Researcher: The target is a YozE SAM-like domain-containing protein from Microbacteriaceae: MTATATFPHWLSEQKGRDDEVGAFAADIAAAGDFPDSGGKPIFDGYFENASPEEKARYDRAWSEFTASAQPSPTSDRPEGFGG

The starting design is a 94-residue minibinder: SLSLYRVFIYIRAKRDKNGNILLKAWAYVERDGKDIAVFKGSSKFLTEKELDKILKEYKEIGAYEELRKRVKEFIEEFKKTGKTAVSIHVEVVQ

A model of the two together, with the target as the first chain:
Amino acid sequence: MTATATFPHWLSEQKGRDDEVGAFAADIAAAGDFPDSGGKPIFDGYFENASPEEKARYDRAWSEFTASAQPSPTSDRPEGFGG
Amino acid sequence: SLSLYRVFIYIRAKRDKNGNILLKAWAYVERDGKDIAVFKGSSKFLTEKELDKILKEYKEIGAYEELRKRVKEFIEEFKKTGKTAVSIHVEVVQ
């Protein structure tokens, strides 16, 4: 059985980091209402009314997530989700 | 042939100034692990009836009845506990 990484799960694992992504992860955990499933369109919706600064924090975290989830043993180039 | 559809919906709830329950939803559908439809939801809160109209679009893939049930359960949970958000995930083979 292949485990599929999801953004909410990945983000929850970043809470201990001592950088901007770690701080963002901690803030999201503290909010307590972040979606626990779905794809980028769901998460974009969560931040639709967020400040430009908070959207930038989300964009950075998403970019790290996709970079961490994209490597392939066969050198595939996955389709990106634009932001 | 059969496909696996996964429907993801995130819903927020609040009361307006008159006490009416309003819902804001975003939805995303995958077929066999690939996205096939995005309903980015609304920048505005909807009534339960208005949201139900949108949910009826999922009849074609067989997800409407379960989604309708899950939304009603969330509304009751909102009323009872004050929980203001829910993530719903429905899988259908069709």
């Amino acid at each position: 059985m292949t485990a599929t990484a999801t953004f909410p799960h990945w983000l929850s694992e970043q809470k201990g980091r001592d950088d901007e992504v770690g701080a963002f992860a901690a803030d999201i955990a503290a909010a307590g209402d972040f979606p626990d499933s779905g794809g980028k369109p769901i998460f974009d919706g969560y931040f639709e009314n967020a400040s430009p600064e908070e959207k930038a924090r989300y964009d950075r975290a998403w970019s790290e997530f996709t970079a961490s989830a994209q490597p392939s043993p066969t050198s595939d180039r996955p389709e990106g989700f634009g932001g | 042939s059969l496909s696996l559809y996964r429907v993801f919906i995130y819903i927020r709830a609040k009361r307006d100034k008159n006490g009416n329950i309003l819902l804001k939803a975003w939805a995303y559908v995958e077929r066999d692990g690939k996205d096939i439809a995005v309903f980015k939801g609304s920048s505005k809160f909807l009534t339960e009836k208005e949201l139900d109209k949108i949910l009826k679009e999922y009849k074609e893939i067989g997800a409407y009845e379960e989604l309708r049930k899950r939304v009603k359960e969330f509304i009751e949970e909102f009323k009872k506990t004050g929980k203001t958000a829910v993530s719903i995930h429905v899988e259908v083979v069709q």

How does it sit?

Modeller: These structures are modelled, so every binding effect is a prediction, not a measurement. The binder lays its strands across a target loop and helix. Binder F8 rests on target S37 and G38, while binder Y10 hydrogen-bonds to target D33's backbone and lies against P35, I42 and Y46. Binder R12 and K24 form salt bridges with target D33 and E48, respectively, and binder W26 covers target G45.

Researcher: Binder S87 hydrogen-bonds to target D36's backbone. What is the expected outcome of swapping S to N at position 87?

Modeller: Probably diminished binding, so the start remains the working design. No reliable pose emerges. Asparagine can also hydrogen-bond, but may be too bulky this close to the target loop.

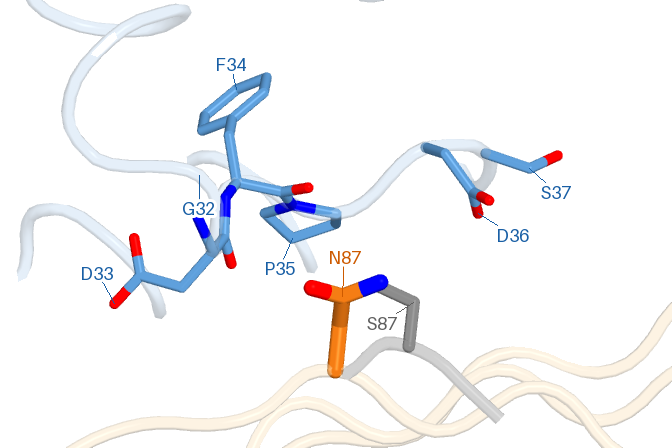
S to N at position 87 beside target residues G32 to S37, with the old side chain gray, the new one orange and target residues blue. Throughout, dashed lines are the polar contacts of just the one model drawn; the text goes by what most predictions agree on, which may be fewer bonds.

Researcher: Take A to S at position 27, S to G at 43 and E to L at 66. Binder A27 grazes target I42, binder S43 grazes target E48, and binder E66 makes no lasting contact. Do these swaps make binding less effective?

Modeller: No, it is predicted to be about equally effective, and the working design stays. Contacts are unchanged, suggesting these side chains contribute little to the interface.

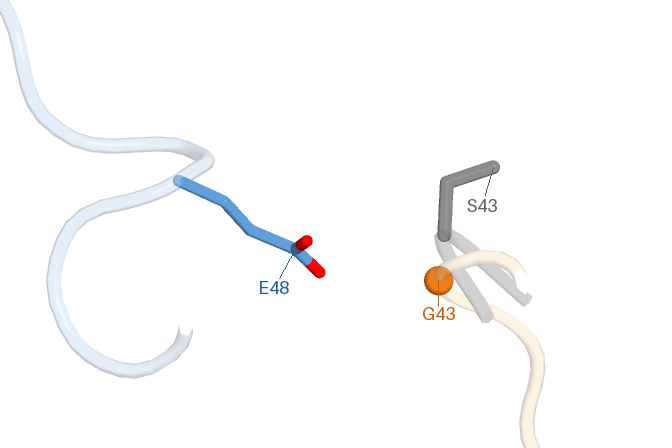
S to G at position 43, with target E48.

Researcher: What would you expect from Y to L at position 10, R to E at 12 and A to I at 27? Binder Y10 and R12 both engage target D33 and Y46, while binder A27 skims target I42.

Modeller: Expect much weaker binding; the candidate is dropped. It has no dependable pose. Leucine lacks tyrosine's ring and hydroxyl, and glutamate could repel target D33, but the swaps' effects cannot be separated.

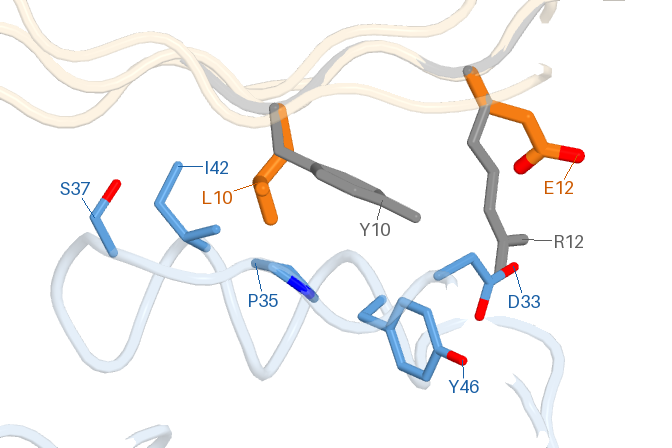
Y to L at position 10 and R to E at 12, overlaid on the earlier pose near target D33, P35, I42 and Y46.

Researcher: Consider A to S at position 27 with Y to D at 28. Binder A27 brushes target I42, and binder Y28 lies on target G39, P41 and I42. Weaker or stronger?

Modeller: Much stronger, the prediction suggests, and this becomes the working design. Binder D28 hydrogen-bonds to target G39's backbone while still touching P41 and I42, and binder F8 now reaches target I42. Binder S27 remains marginal. A short hydrogen-bond acceptor may suit the exposed backbone leading into the target helix, though neither swap is tested alone.

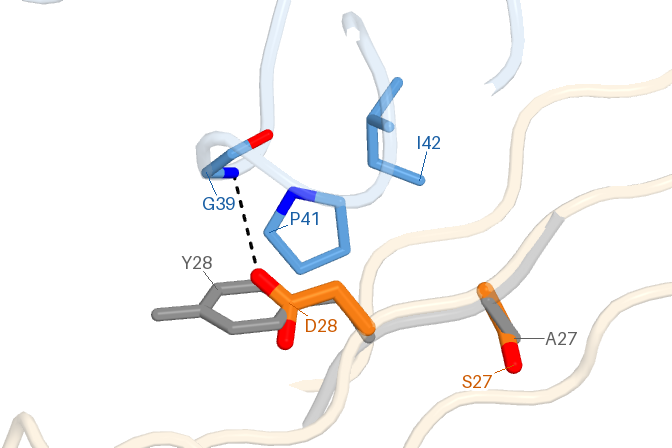
Y to D at position 28 and A to S at 27, with target G39, P41 and I42.

Researcher: Binder S42, in a loop, just reaches target E48. What is the likely outcome of S to G at position 42?

Modeller: Probably unchanged binding, so the swap is not kept. Glycine loses that faint contact, which apparently matters little.

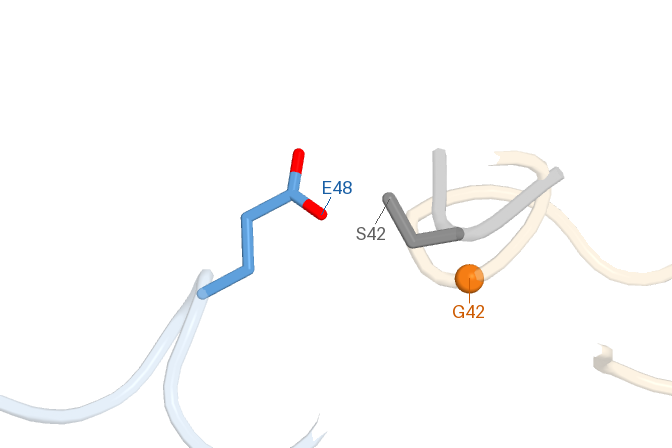
S to G at position 42, with target E48.

Researcher: Binder D35 grazes target P41, and binder I88 has no regular contact. Do D to F at position 35 and I to L at 88 reduce binding?

Modeller: Yes, binding is predicted to weaken, and the working design stands. Binder F35 settles on target G38 and G39, while binder L88 stays clear. Binder W26 gains contact with target I42 as binder F8 loses it. The added ring may disturb the existing fit, although position 88 could contribute.

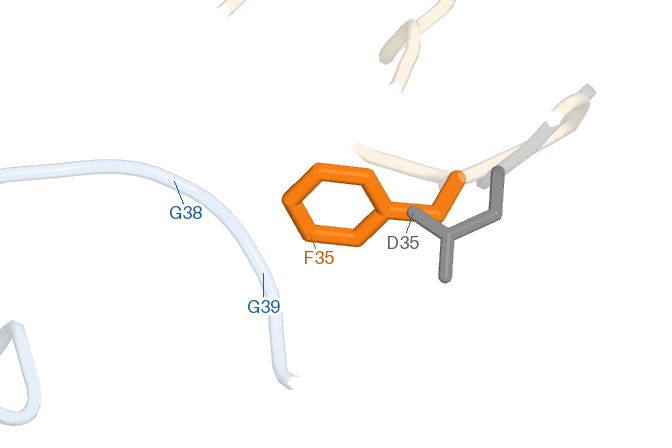
D to F at position 35 near target G38 and G39, with the old binder overlaid on the new pose.

Researcher: What would you expect from F to M at position 8 and D to L at 35? Binder F8 covers target S37, G38 and I42; binder D35 skims target P41.

Modeller: Expect far weaker binding, so neither is kept. The pose moves, binder M8 only brushes the target, and binder L35 makes no lasting contact. Binder S87 and H89 gain contacts with target D36, but binder D28 slips off target P41 and I42. Flexible methionine may seat the loop less well than a flat ring, though it is not the only change.

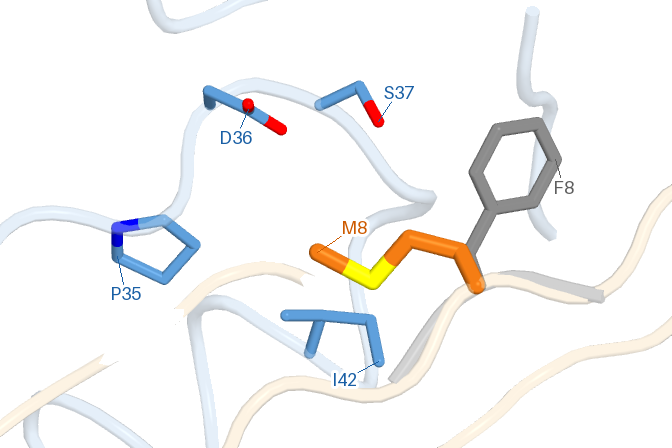
F to M at position 8 near target P35, D36, S37 and I42, with the old binder overlaid on the new pose.

Researcher: Now take F to L at position 8, K to Y at 24 and A to N at 85. Binder F8 covers that same patch, binder K24 pairs with target E48, and binder A85 grazes target D33. A weaker or stronger partner?

Modeller: Far weaker, by prediction, and it is set aside. No trustworthy pose appears. Losing the ring at position 8 is again a suspect, but so are the other swaps.

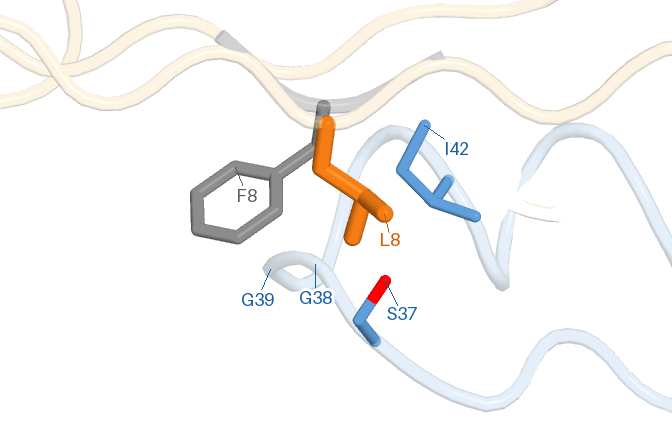
F to L at position 8, overlaid on the earlier pose near target S37, G38, G39 and I42.

Researcher: Binder I88, on a strand, stays off the target. What is the expected outcome of I to V at position 88?

Modeller: Probably unchanged binding, and isoleucine stays. Valine makes no lasting contact either, and both of these branched side chains suit a strand.

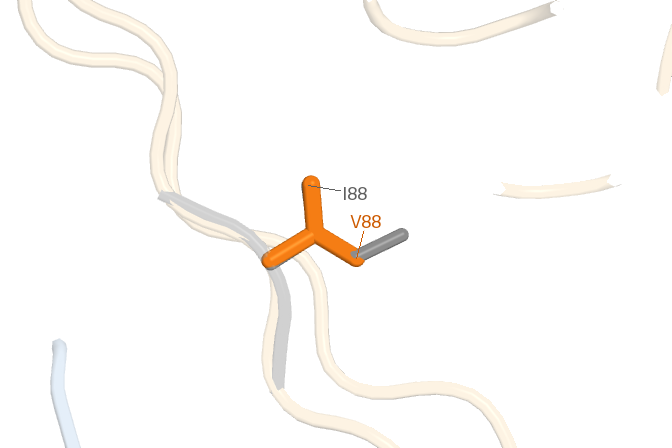
I to V at position 88, with the old binder overlaid on the new pose and no target residue near enough to draw.

Researcher: Binder D28 contacts target G39, P41 and I42, while binder A85 brushes target D33. Do D to S at position 28 and A to L at 85 make the binder less effective?

Modeller: Yes, far less effective in the prediction, so the working design holds. The pose is unresolved. Serine may not reach the backbone as aspartate does, or leucine may crowd the interface edge.

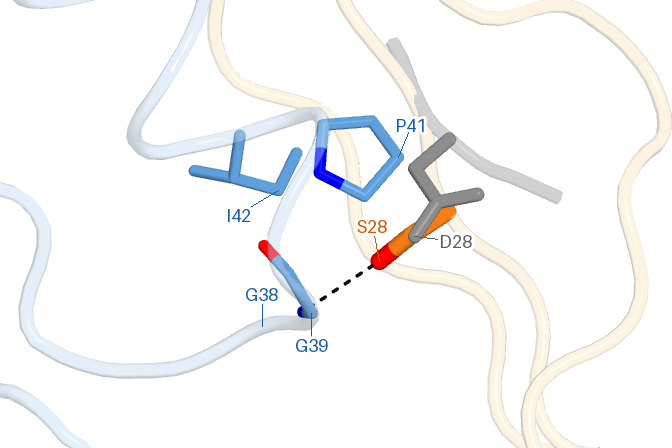
D to S at position 28, with target G38, G39, P41 and I42.

Researcher: What would you expect from S to T at position 87, where the binder's serine hydrogen-bonds to target D36's backbone?

Modeller: Expect much weaker binding; serine stays. Threonine keeps the bond and adds contact with target S37, so the contacts do not explain the drop. As with asparagine, extra bulk may be the problem.

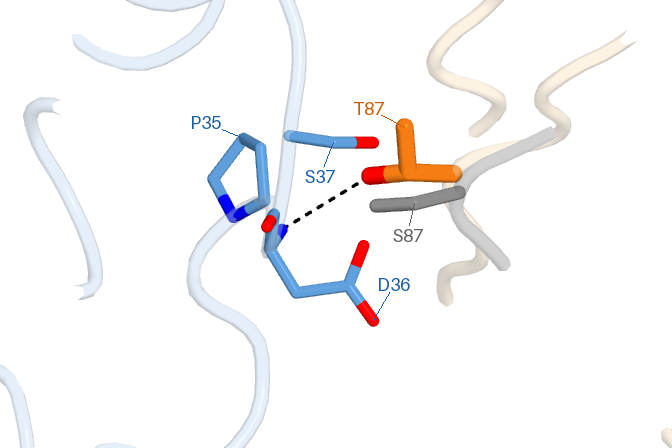
S to T at position 87, with target P35, D36 and S37.

Researcher: Binder K24 forms a salt bridge with target E48. Is a candidate with K to T at position 24 weaker or stronger?

Modeller: Apparently neither, in the model, and lysine is retained. The bridge disappears, as does binder D28's hydrogen bond to target G39. Neither seems indispensable here; exposed salt bridges often add little because water competes for the charges.

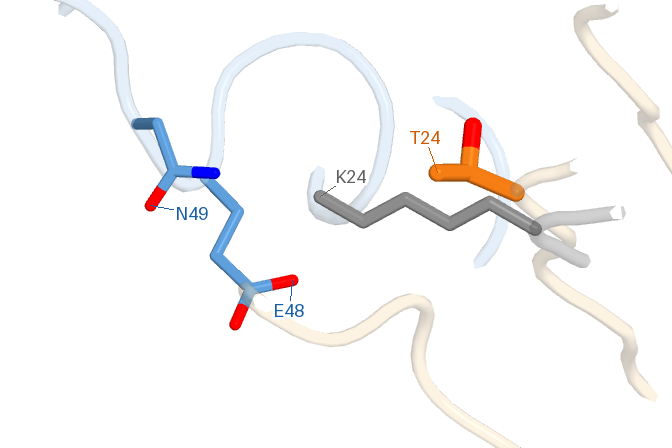
K to T at position 24, with target E48 and N49.

Researcher: Binder K24 pairs with target E48, while binder D35 and A85 graze target P41 and D33, respectively. What is the expected outcome of K to R at position 24, D to E at 35 and A to R at 85?

Modeller: Probably diminished binding, so none carries forward. Binder R24 keeps the bridge, binder E35 stays marginal, and binder R85 pairs with target D33. The pose shifts: binder Y10 and R12 leave target D33 for G45 and its surroundings, and binder D28 loses target I42. The new bridge may not compensate for the altered fit.

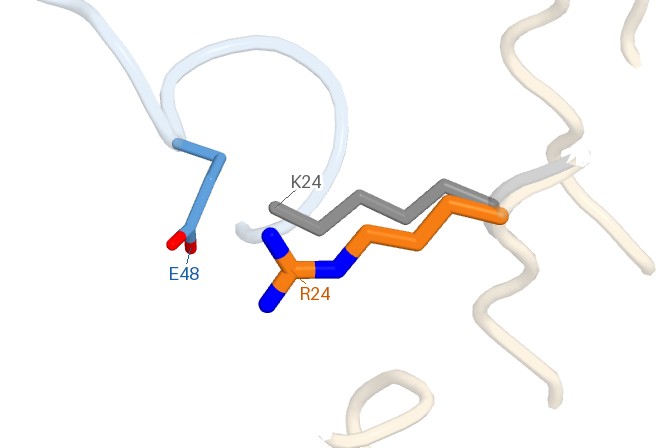
K to R at position 24 near target E48, with the old binder overlaid on the new pose.

Researcher: Take D to P at position 35, F to E at 39 and S to G at 43, all in loops. Binder D35 skims target P41, binder F39 has no lasting contact, and binder S43 now has a backbone hydrogen bond with target E48. Does binding suffer?

Modeller: No, it is predicted to improve, making this the working design. None of the new residues holds a contact, and binder V38 loses its hold on target P41. Contacts do not explain the gain; altered loop shape is one possibility.

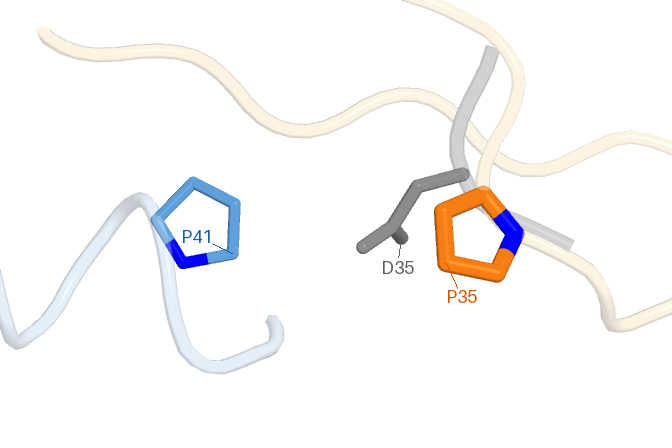
D to P at position 35, with target P41.

Researcher: Binder F8 lies over target S37, G38 and I42. What would you expect from F to E at position 8?

Modeller: Expect far weaker binding, so phenylalanine stays. Glutamate hydrogen-bonds to target S37 and still touches G38, but loses I42. Like the methionine and leucine candidates, this suggests the patch prefers a broad, nonpolar ring.

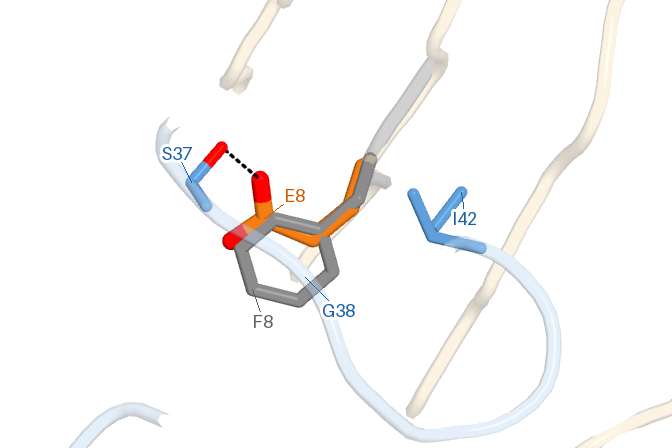
F to E at position 8, with target S37, G38 and I42.

Researcher: Binder S87 now hydrogen-bonds to both the backbone and side chain of target D36. Is S to A at position 87 weaker or stronger?

Modeller: Stronger, the model indicates, and it becomes the working design. Alanine gives up those bonds and nestles against target P35. Binder Y10 and R12 release target D33; the tyrosine gains target G45, and the arginine hydrogen-bonds to the backbone of G45 and Y46. Given asparagine and threonine, small size seems to matter more here than hydrogen bonding.

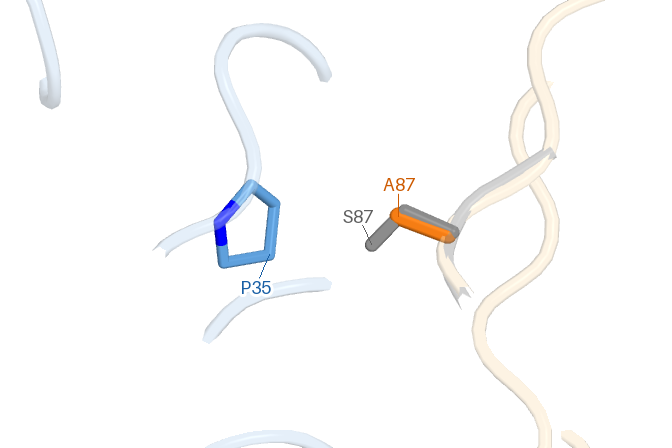
S to A at position 87 near target P35, with the old binder overlaid on the new pose.

Researcher: Which design is best overall?

Modeller: That one, with a confidently modelled interface and far better predicted binding than the start. It carries binder S27, D28, P35, E39, G43 and A87: SLSLYRVFIYIRAKRDKNGNILLKAWSDVERDGKPIAVEKGSGKFLTEKELDKILKEYKEIGAYEELRKRVKEFIEEFKKTGKTAVAIHVEVVQ

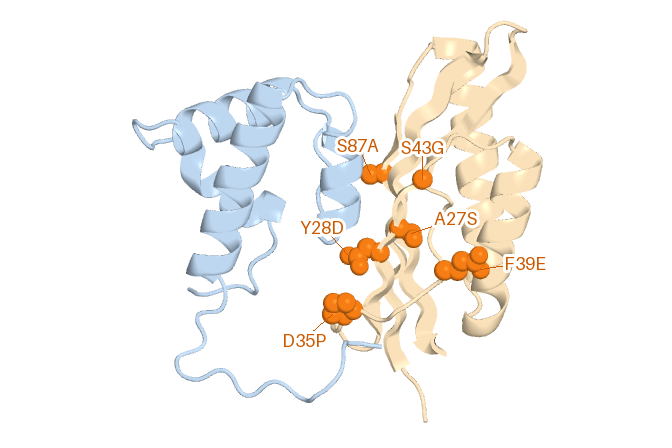
The final complex, with the target pale blue, the binder pale orange and side chains that differ from the start as orange spheres.

Researcher: What does this target want from a binder?

Modeller: The predictions favor an aromatic ring at binder position 8, over target S37, G38 and I42, and a small alanine at 87, against target P35. They also favor aspartate at binder position 28, beside target G39, P41 and I42, though that evidence comes from paired swaps.

Binder Y10 spans target P35, I42, G45 and Y46, and binder R12 offers hydrogen bonds to the target helix's backbone; they are only ever changed together. Binder W26 covers target G45 and E48 but is untested, while binder K24's salt bridge appears optional.

The predictions argue against charge at binder position 8, extra bulk at 87 and, less certainly, larger residues at 85. Close fit around the target's loop and helix appears to matter more than added polar contacts.